Scientist: The binder covers a surface made mostly of loops, where methionine, leucine and valine side chains lie among charged ones. The target is an adenine methyltransferase from Micrococcales, possibly a single domain of it.

Target sequence: MTGLLLSGIAPQPPSTDERYTPRWLFDVLGEMFDLDPASPVNGGDCVPALVKYTVVDDGLTQPWHGFVWCNPPFSNATPWADRFMDHGYGLWLGPVANAAWFNELANVADRIWLMRDFAFTHPTHAGKRSSMPLALVALGDRAAAAIDRAGSRTGRAAGVVVTRATEAAS

Starting minibinder, 82 residues: MMERLSRLERHLEELIRKHPEKKGAYSGVKSFVQQAKQQLSLGEMTPEEIEREFKRALKLIKEVYGLSEEEVKEFLKMVNGE

Predicted complex (target, then binder):
Amino acid sequence: MTGLLLSGIAPQPPSTDERYTPRWLFDVLGEMFDLDPASPVNGGDCVPALVKYTVVDDGLTQPWHGFVWCNPPFSNATPWADRFMDHGYGLWLGPVANAAWFNELANVADRIWLMRDFAFTHPTHAGKRSSMPLALVALGDRAAAAIDRAGSRTGRAAGVVVTRATEAAS
Amino acid sequence: MMERLSRLERHLEELIRKHPEKKGAYSGVKSFVQQAKQQLSLGEMTPEEIEREFKRALKLIKEVYGLSEEEVKEFLKMVNGE
């Protein structure tokens, strides 16, 4: 969650452009994405995606193609999680939440990286650590391999990689 | 392959300056090139994989942003070394 908006203070609108996903994360994932459907306006240069939808496009209503990076607005995660699960092929970045949408996403995930001390970056200011626990969630083998690779490259200091207990049924 | 990717990257930077109305399409191609250069330098993609993935990437970018057939052929030629 971003901090509270300062009511009545003129110079700064709330701005998702001040909080970018850091380059190091994409470096350790080692992937190219086909689509970033919830890209910040004039931001997201760090996301290596071929196609980016912003709020102007309304990514929930657009066609989704290929390998997806989804970092949606955290205050309205449910419709984005539903769309991401319907698509089924990509990486999701969002809060660990006591909410139905997170439980549903976790139940279908092929891998989850429970991230530690994650800090968003900003082009002109020091980055901010998230006040909430964040998770990177993989749907599909390519995304799961990317999480495993990132976990191996960063070690336990960056977080814990977990998976569903599907093998217990055999 | 690195030299061809670098040449295309510079070409795309020029195209963005000249045709800002097509920045979406050109930025998408540039994103592919930058990521391909990184993965090539790390030994995580081969030139053959880059050529194959680039064809797929251009098809998607054309479908969404509207690259011309001539531009697709030009960019493919630059990466394939023709």

Colleague: The binder lays helices 2 and 3 across target M32, L50 and V51, and its connecting loop reaches target R153. Every structure and every effect on binding here comes from computation, not experiment.

Scientist: In the first round, does S31W+R56K make a better or a worse binder?

Colleague: A far worse one, by prediction. Binder S31, on helix 2, only grazes target A49, while R56, on helix 3, forms a salt bridge with target D34. The variant has no reliable pose, so I can't tell whether the bulky tryptophan or the shorter lysine is responsible.

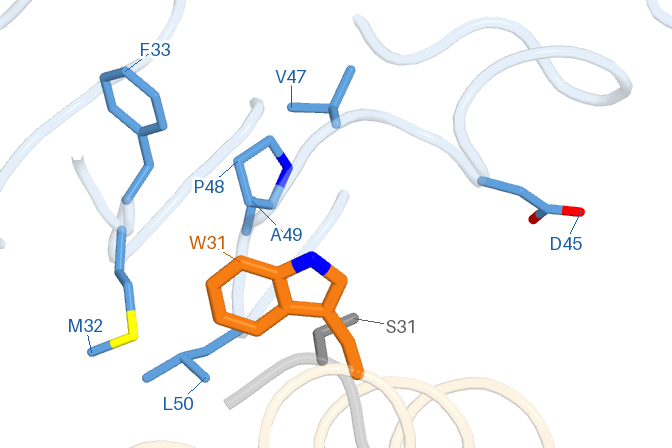
S31W near target M32, P48, A49 and L50, with the old side chain gray, the new one orange and target residues blue. These views use one predicted model apiece and draw its polar contacts as dashes; the discussion ignores those that don't recur across predictions.

Scientist: Would you rate F32L+E44R as positive, negative or null for affinity?

Colleague: Strongly negative, the prediction says. Binder F32, on helix 2, rests against target M32 and L50, and loop residue E44 pairs with target R153. Leucine offers less surface and arginine reverses the charge. Either could hurt, but no dependable complex emerges to show how.

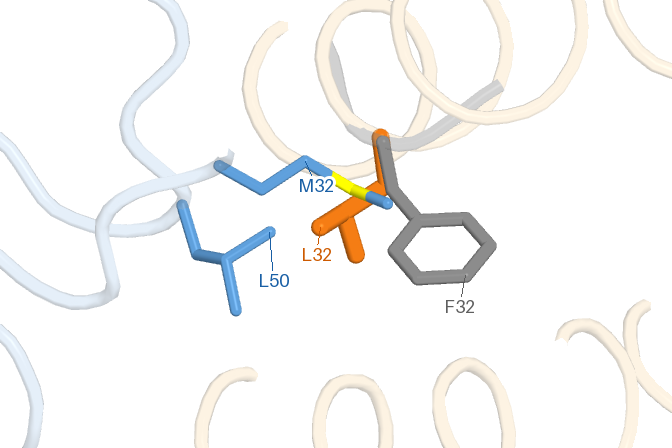
F32L laid onto the earlier design's pose, beside target M32 and L50.

Scientist: Is V64G an improvement over the baseline, our best design so far?

Colleague: No, it's a large predicted step backward. Binder V64, on helix 3, sits against target V51, and the glycine variant can't be placed with confidence. Glycine removes the hydrophobic side chain and tends to loosen helices, and both effects may contribute.

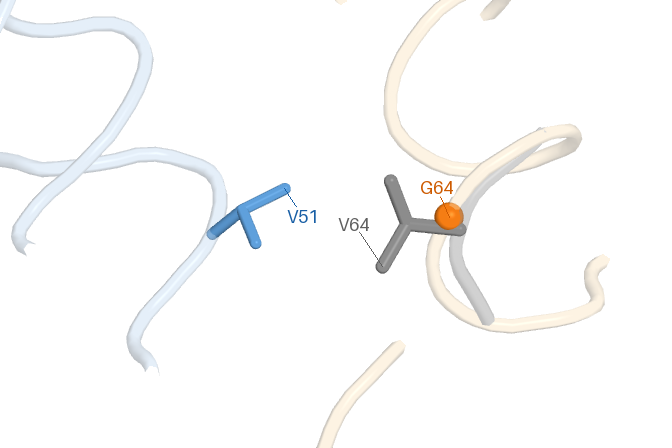
V64G superimposed on the earlier design's pose, next to target V51.

Scientist: Does Q35E damage binding?

Colleague: It does; modelled binding suffers. Binder Q35, on helix 2, hydrogen-bonds to the backbone of target E31 and touches E31, M32 and P48. Glutamate keeps M32 and P48 but trades E31 for a salt bridge with target R23. The pose shifts, and binder L60 loses contact with target L50. The new charge pair apparently doesn't repay those losses.

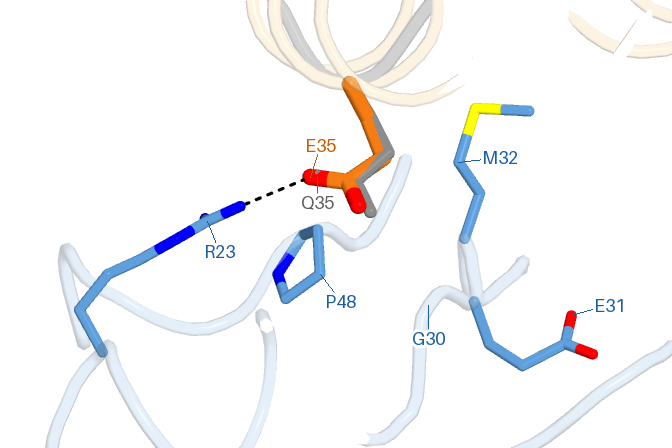
Q35E among target R23, E31, M32 and P48.

Scientist: Quick check on R56N+Y65W: gain, loss or wash?

Colleague: A heavy computed loss. Binder Y65, on helix 3, leans on target V51 and hydrogen-bonds to the K52 backbone. Tryptophan lacks tyrosine's hydroxyl, and asparagine lacks the charge that pairs R56 with target D34. With no trustworthy pose, both remain suspects.

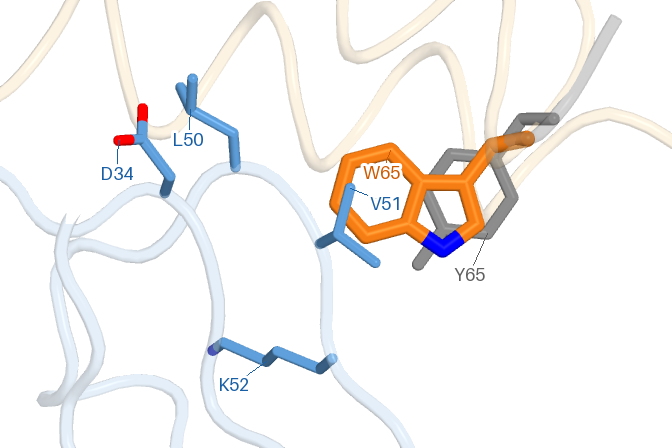
Y65W laid onto the earlier design's pose, near target L50, V51 and K52.

Scientist: Does R56A+A57I leave us with a better or a worse binder?

Colleague: A much worse one is predicted. Binder A57, on helix 3, lies against target L50, where a branched isoleucine might not fit. Alanine at 56 also can't form the salt bridge with target D34. The variant's placement is uncertain, so both explanations are inferences.

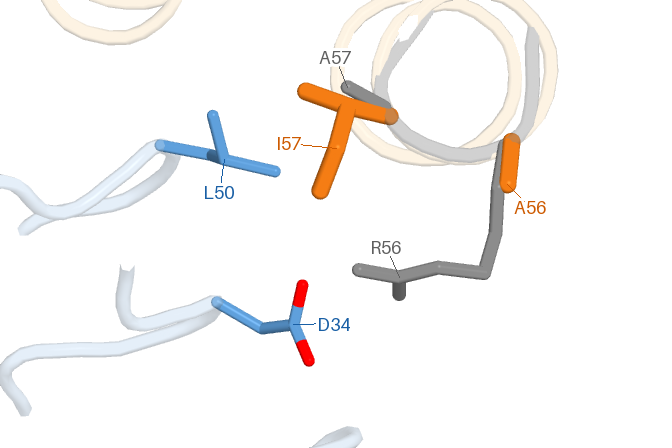
R56A+A57I overlaid on the earlier design's pose, with target D34 and L50.

Scientist: How would you rate G24K+Q38K for affinity?

Colleague: Strongly positive in the prediction, and both substitutions enter the baseline. On helix 2, binder G24 has no lasting contact, whereas lysine reaches target D57 for a salt bridge. Binder Q38 hydrogen-bonds to target D27, and lysine there both lies against D27 and pairs with its charge, despite the positive target R23 nearby. Matching these acidic residues plausibly helps, though this round can't divide the credit.

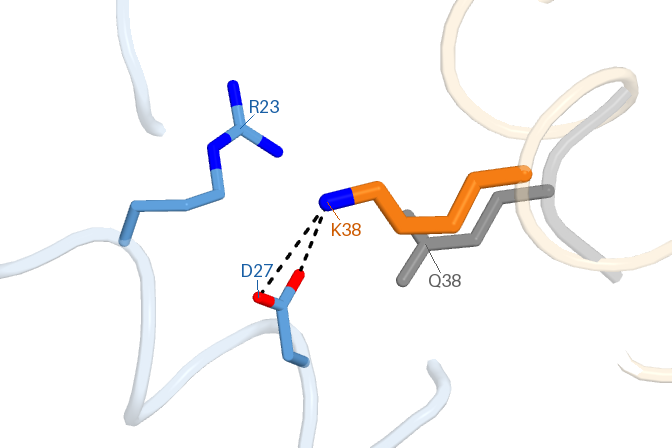
Q38K beside target R23 and D27.

Scientist: Does R56P improve on that new baseline?

Colleague: No, it's expected to bind far worse. Binder R56 pairs with target D34, albeit close to the like-charged target R142, while proline makes no consistent contact. Proline also lacks the backbone hydrogen that a helix uses for bonding, so distortion of helix 3 could matter as much as the missing salt bridge.

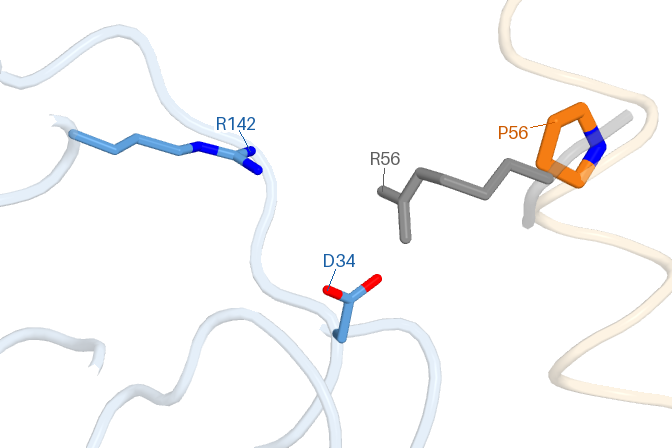
R56P with target D34 and R142.

Scientist: Does K38Y+E44Y harm binding?

Colleague: It does; predicted binding suffers badly. Binder K38 and E44 form salt bridges with target D27 and R153, respectively. The tyrosines still touch those partners, with Y38 also meeting target R23, and binder Q39 gains packing against target G30. Both charge pairs are gone, however, which suggests that contact alone doesn't replace them.

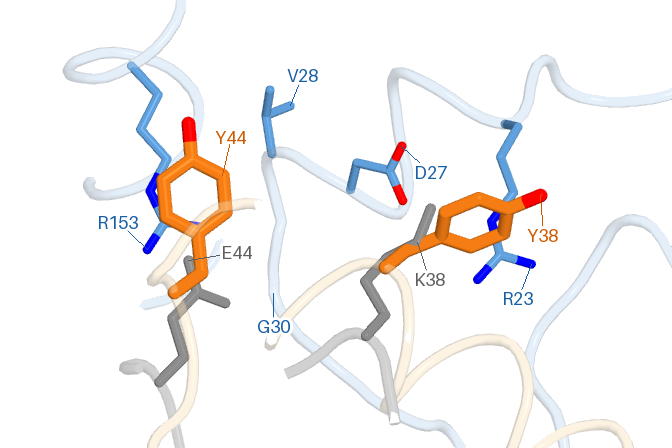
K38Y+E44Y near target R23, D27, G30 and R153.

Scientist: Is Q35L+V64N a gain, a loss or a wash?

Colleague: A large loss, as modelled, with no convincing pose. Leucine's side chain can't reproduce binder Q35's hydrogen bond to target E31, and asparagine puts a polar amide where V64 meets the hydrophobic target V51. The earlier glycine result makes position 64 a suspect, without clearing the leucine.

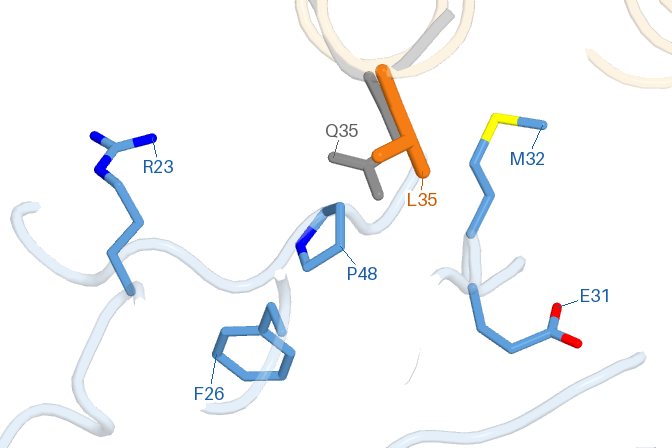
Q35L among target F26, E31, M32 and P48.

Scientist: Would S31D+E63L give a better or a worse binder?

Colleague: A worse one, according to the prediction. Binder position 31 goes from brushing target A49 to forming a salt bridge with target K52. Position 63, on helix 3, hardly reaches target H65 with either side chain. These contacts don't explain the decline.

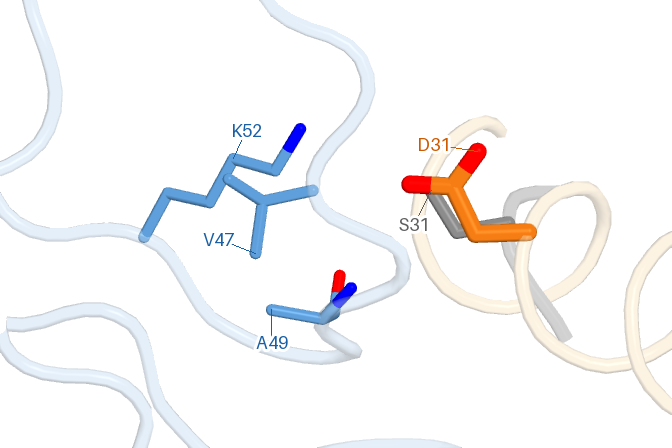
S31D beside target V47, A49 and K52.

Scientist: Rate F32L by itself: positive, negative or null?

Colleague: Sharply negative for predicted affinity. The ring of binder F32 spans target M32 and L50, and with leucine there is again no reliable pose. This time the substitution is isolated, so being hydrophobic seems insufficient here. The ring's size or flat shape probably matters.

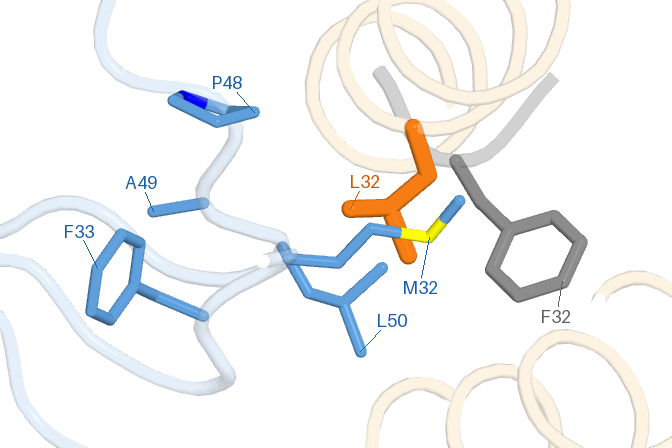
F32L near target M32, F33, P48 and L50.

Scientist: Is Q35M+A57T an improvement over the baseline?

Colleague: No, it's a big computed step backward. Methionine forgoes binder Q35's hydrogen bond to target E31, while threonine adds a polar branch where A57 meets target L50. Both variants that enlarge position 57 lack a dependable pose, hinting at tight space, but each carries another substitution.

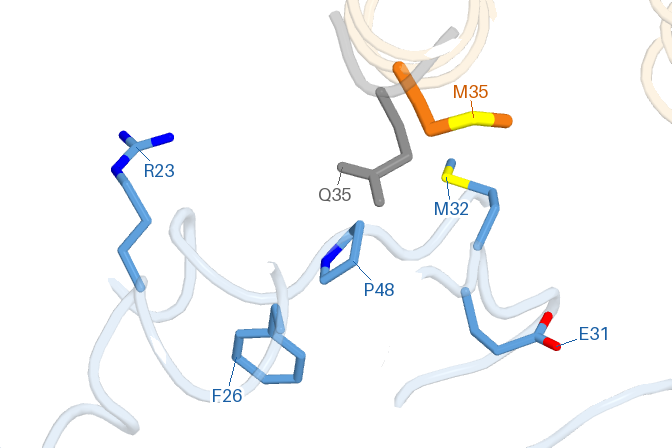
Q35M with target F26, E31, M32 and P48.

Scientist: Does Q35F damage binding?

Colleague: It doesn't; predicted binding improves, and F35 joins the baseline. Binder Q35 hydrogen-bonds to the target E31 backbone and touches M32 and P48. Phenylalanine instead lies along target G30, E31 and M32. A broad ring against this loop seems to outweigh the hydrogen bond. That also cautions against blaming leucine or methionine at 35 for their paired results.

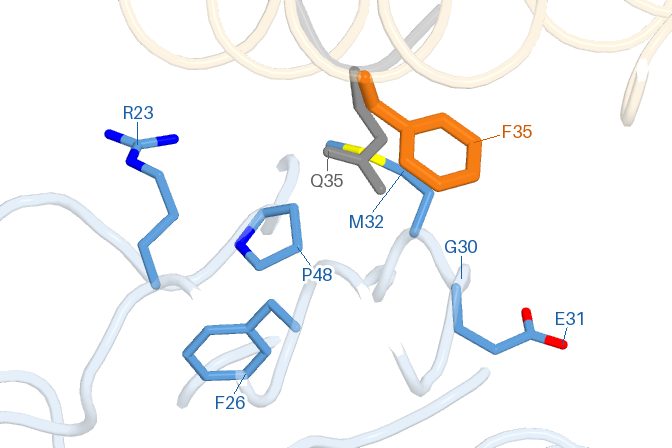
Q35F among target G30, E31, M32 and P48.

Scientist: Quick check on L60N+V64L: gain, loss or wash?

Colleague: A steep predicted loss. Binder L60, on helix 3, nestles among target D34, L50, V51 and H65, and V64 also meets V51. Asparagine would make that patch more polar, and leucine at 64 might crowd it. The pose is too uncertain to distinguish those possibilities.

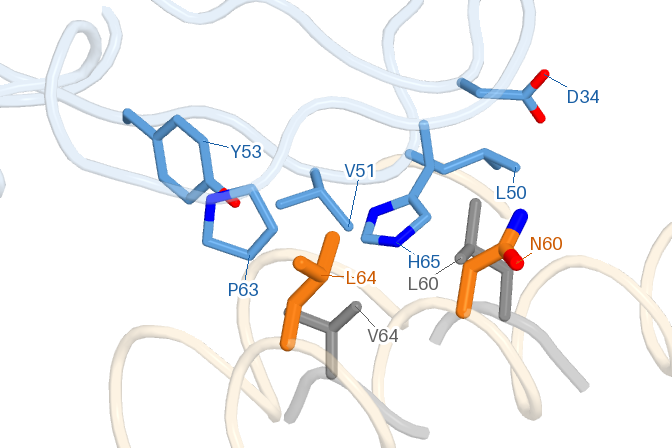
L60N+V64L near target D34, L50, V51 and H65.

Scientist: Does L60K+I61M make this a better or a worse binder?

Colleague: Far worse, as computed. Lysine at binder position 60 keeps target L50 and H65 but loses D34 and V51. Methionine at neighbouring 61 touches target L50, as isoleucine does. Elsewhere, binder F32 loses target L50, and Y65 loses its hydrogen bond to target K52. A charge in this hydrophobic patch may unsettle its surroundings, though methionine could share the blame.

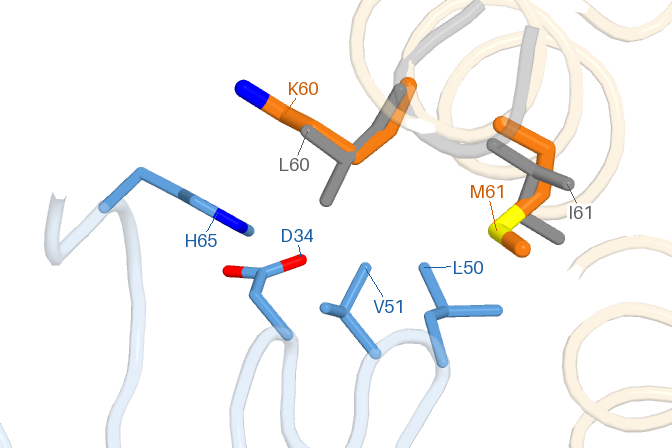
L60K+I61M with target D34, L50, V51 and H65.

Scientist: Is S31Q+E51K positive, negative or null for affinity?

Colleague: Null, most likely; the prediction hardly moves, so the baseline stays. Binder S31 skims target M32 and A49. Glutamine reaches further along the target, including D45, P48 and K52, but only lightly. Binder position 51, on helix 3, has no regular contact with either charge. Binder K38 picks up packing against target D27 without evident benefit.

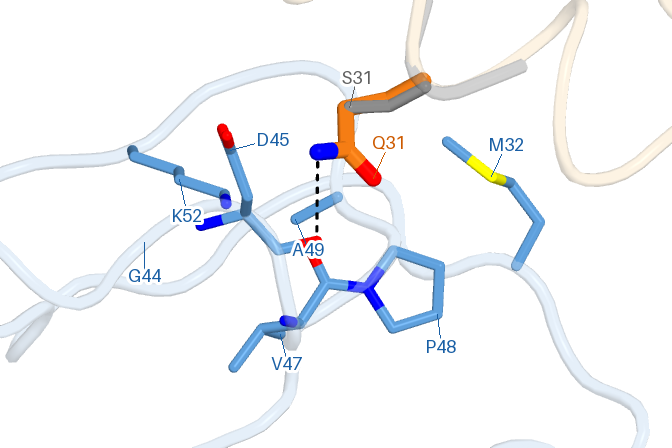
S31Q near target M32, D45, P48, A49 and K52.

Scientist: Does K24Q+P47E improve on the baseline?

Colleague: No, it's predicted to be on par, and neither substitution is kept. Binder position 24 swaps its salt bridge with target D57 for a faint touch on K52. Position 47, on helix 3, makes no persistent contact either way. The D57 pairing therefore looks dispensable, unless P47E compensates for it.

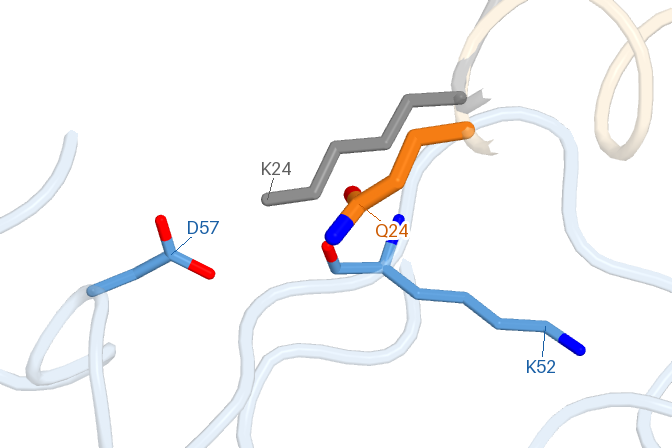
K24Q beside target K52 and D57.

Scientist: Which design ranks best overall?

Colleague: The one carrying G24K+Q35F+Q38K, which has a confidently modelled interface and is predicted to bind far better than the start.

Its sequence: MMERLSRLERHLEELIRKHPEKKKAYSGVKSFVQFAKKQLSLGEMTPEEIEREFKRALKLIKEVYGLSEEEVKEFLKMVNGE

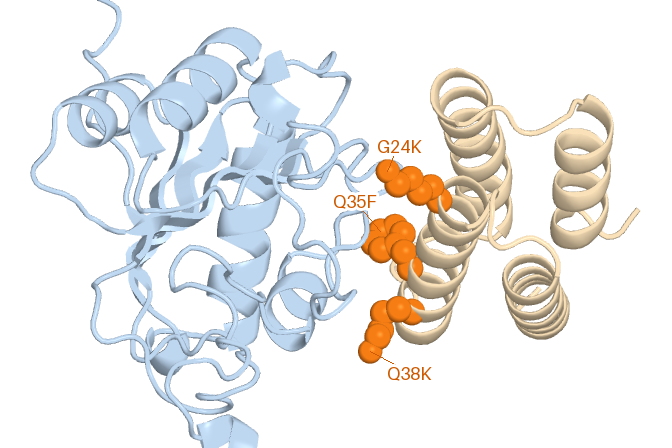
The whole final complex, with the target pale blue, the binder pale orange and the side chains of G24K+Q35F+Q38K as orange spheres.

Scientist: So what does this target want from a binder?

Colleague: The predictions favor a closely fitted hydrophobic centre. On binder helix 2, that means phenylalanine at 32, across target M32 and L50, and another at 35, along target G30 to M32. On helix 3, they favor keeping the small A57 and the aliphatic L60, I61 and V64 over target L50 and V51, with Y65 bonding to the target K52 backbone. Single substitutions support the choices at 32, 35 and 64, while the others rest on paired changes.

Around that centre, they favor complementary charges, with binder K38 facing target D27 and binder E44 facing target R153. Binder K24 seems less important. R56 is worth keeping, since every variant replacing it ranks far lower, although its salt bridge with target D34 doesn't appear in the final model.

The predictions argue against glycine at binder position 64, proline at 56, leucine at 32 and glutamate at 35, and more tentatively against polar side chains at 57, 60 and 64. Nothing tried at 31 shows a benefit. An added salt bridge is no guarantee either, as the variants pairing a new acidic side chain with target R23 or K52 are both predicted to bind worse.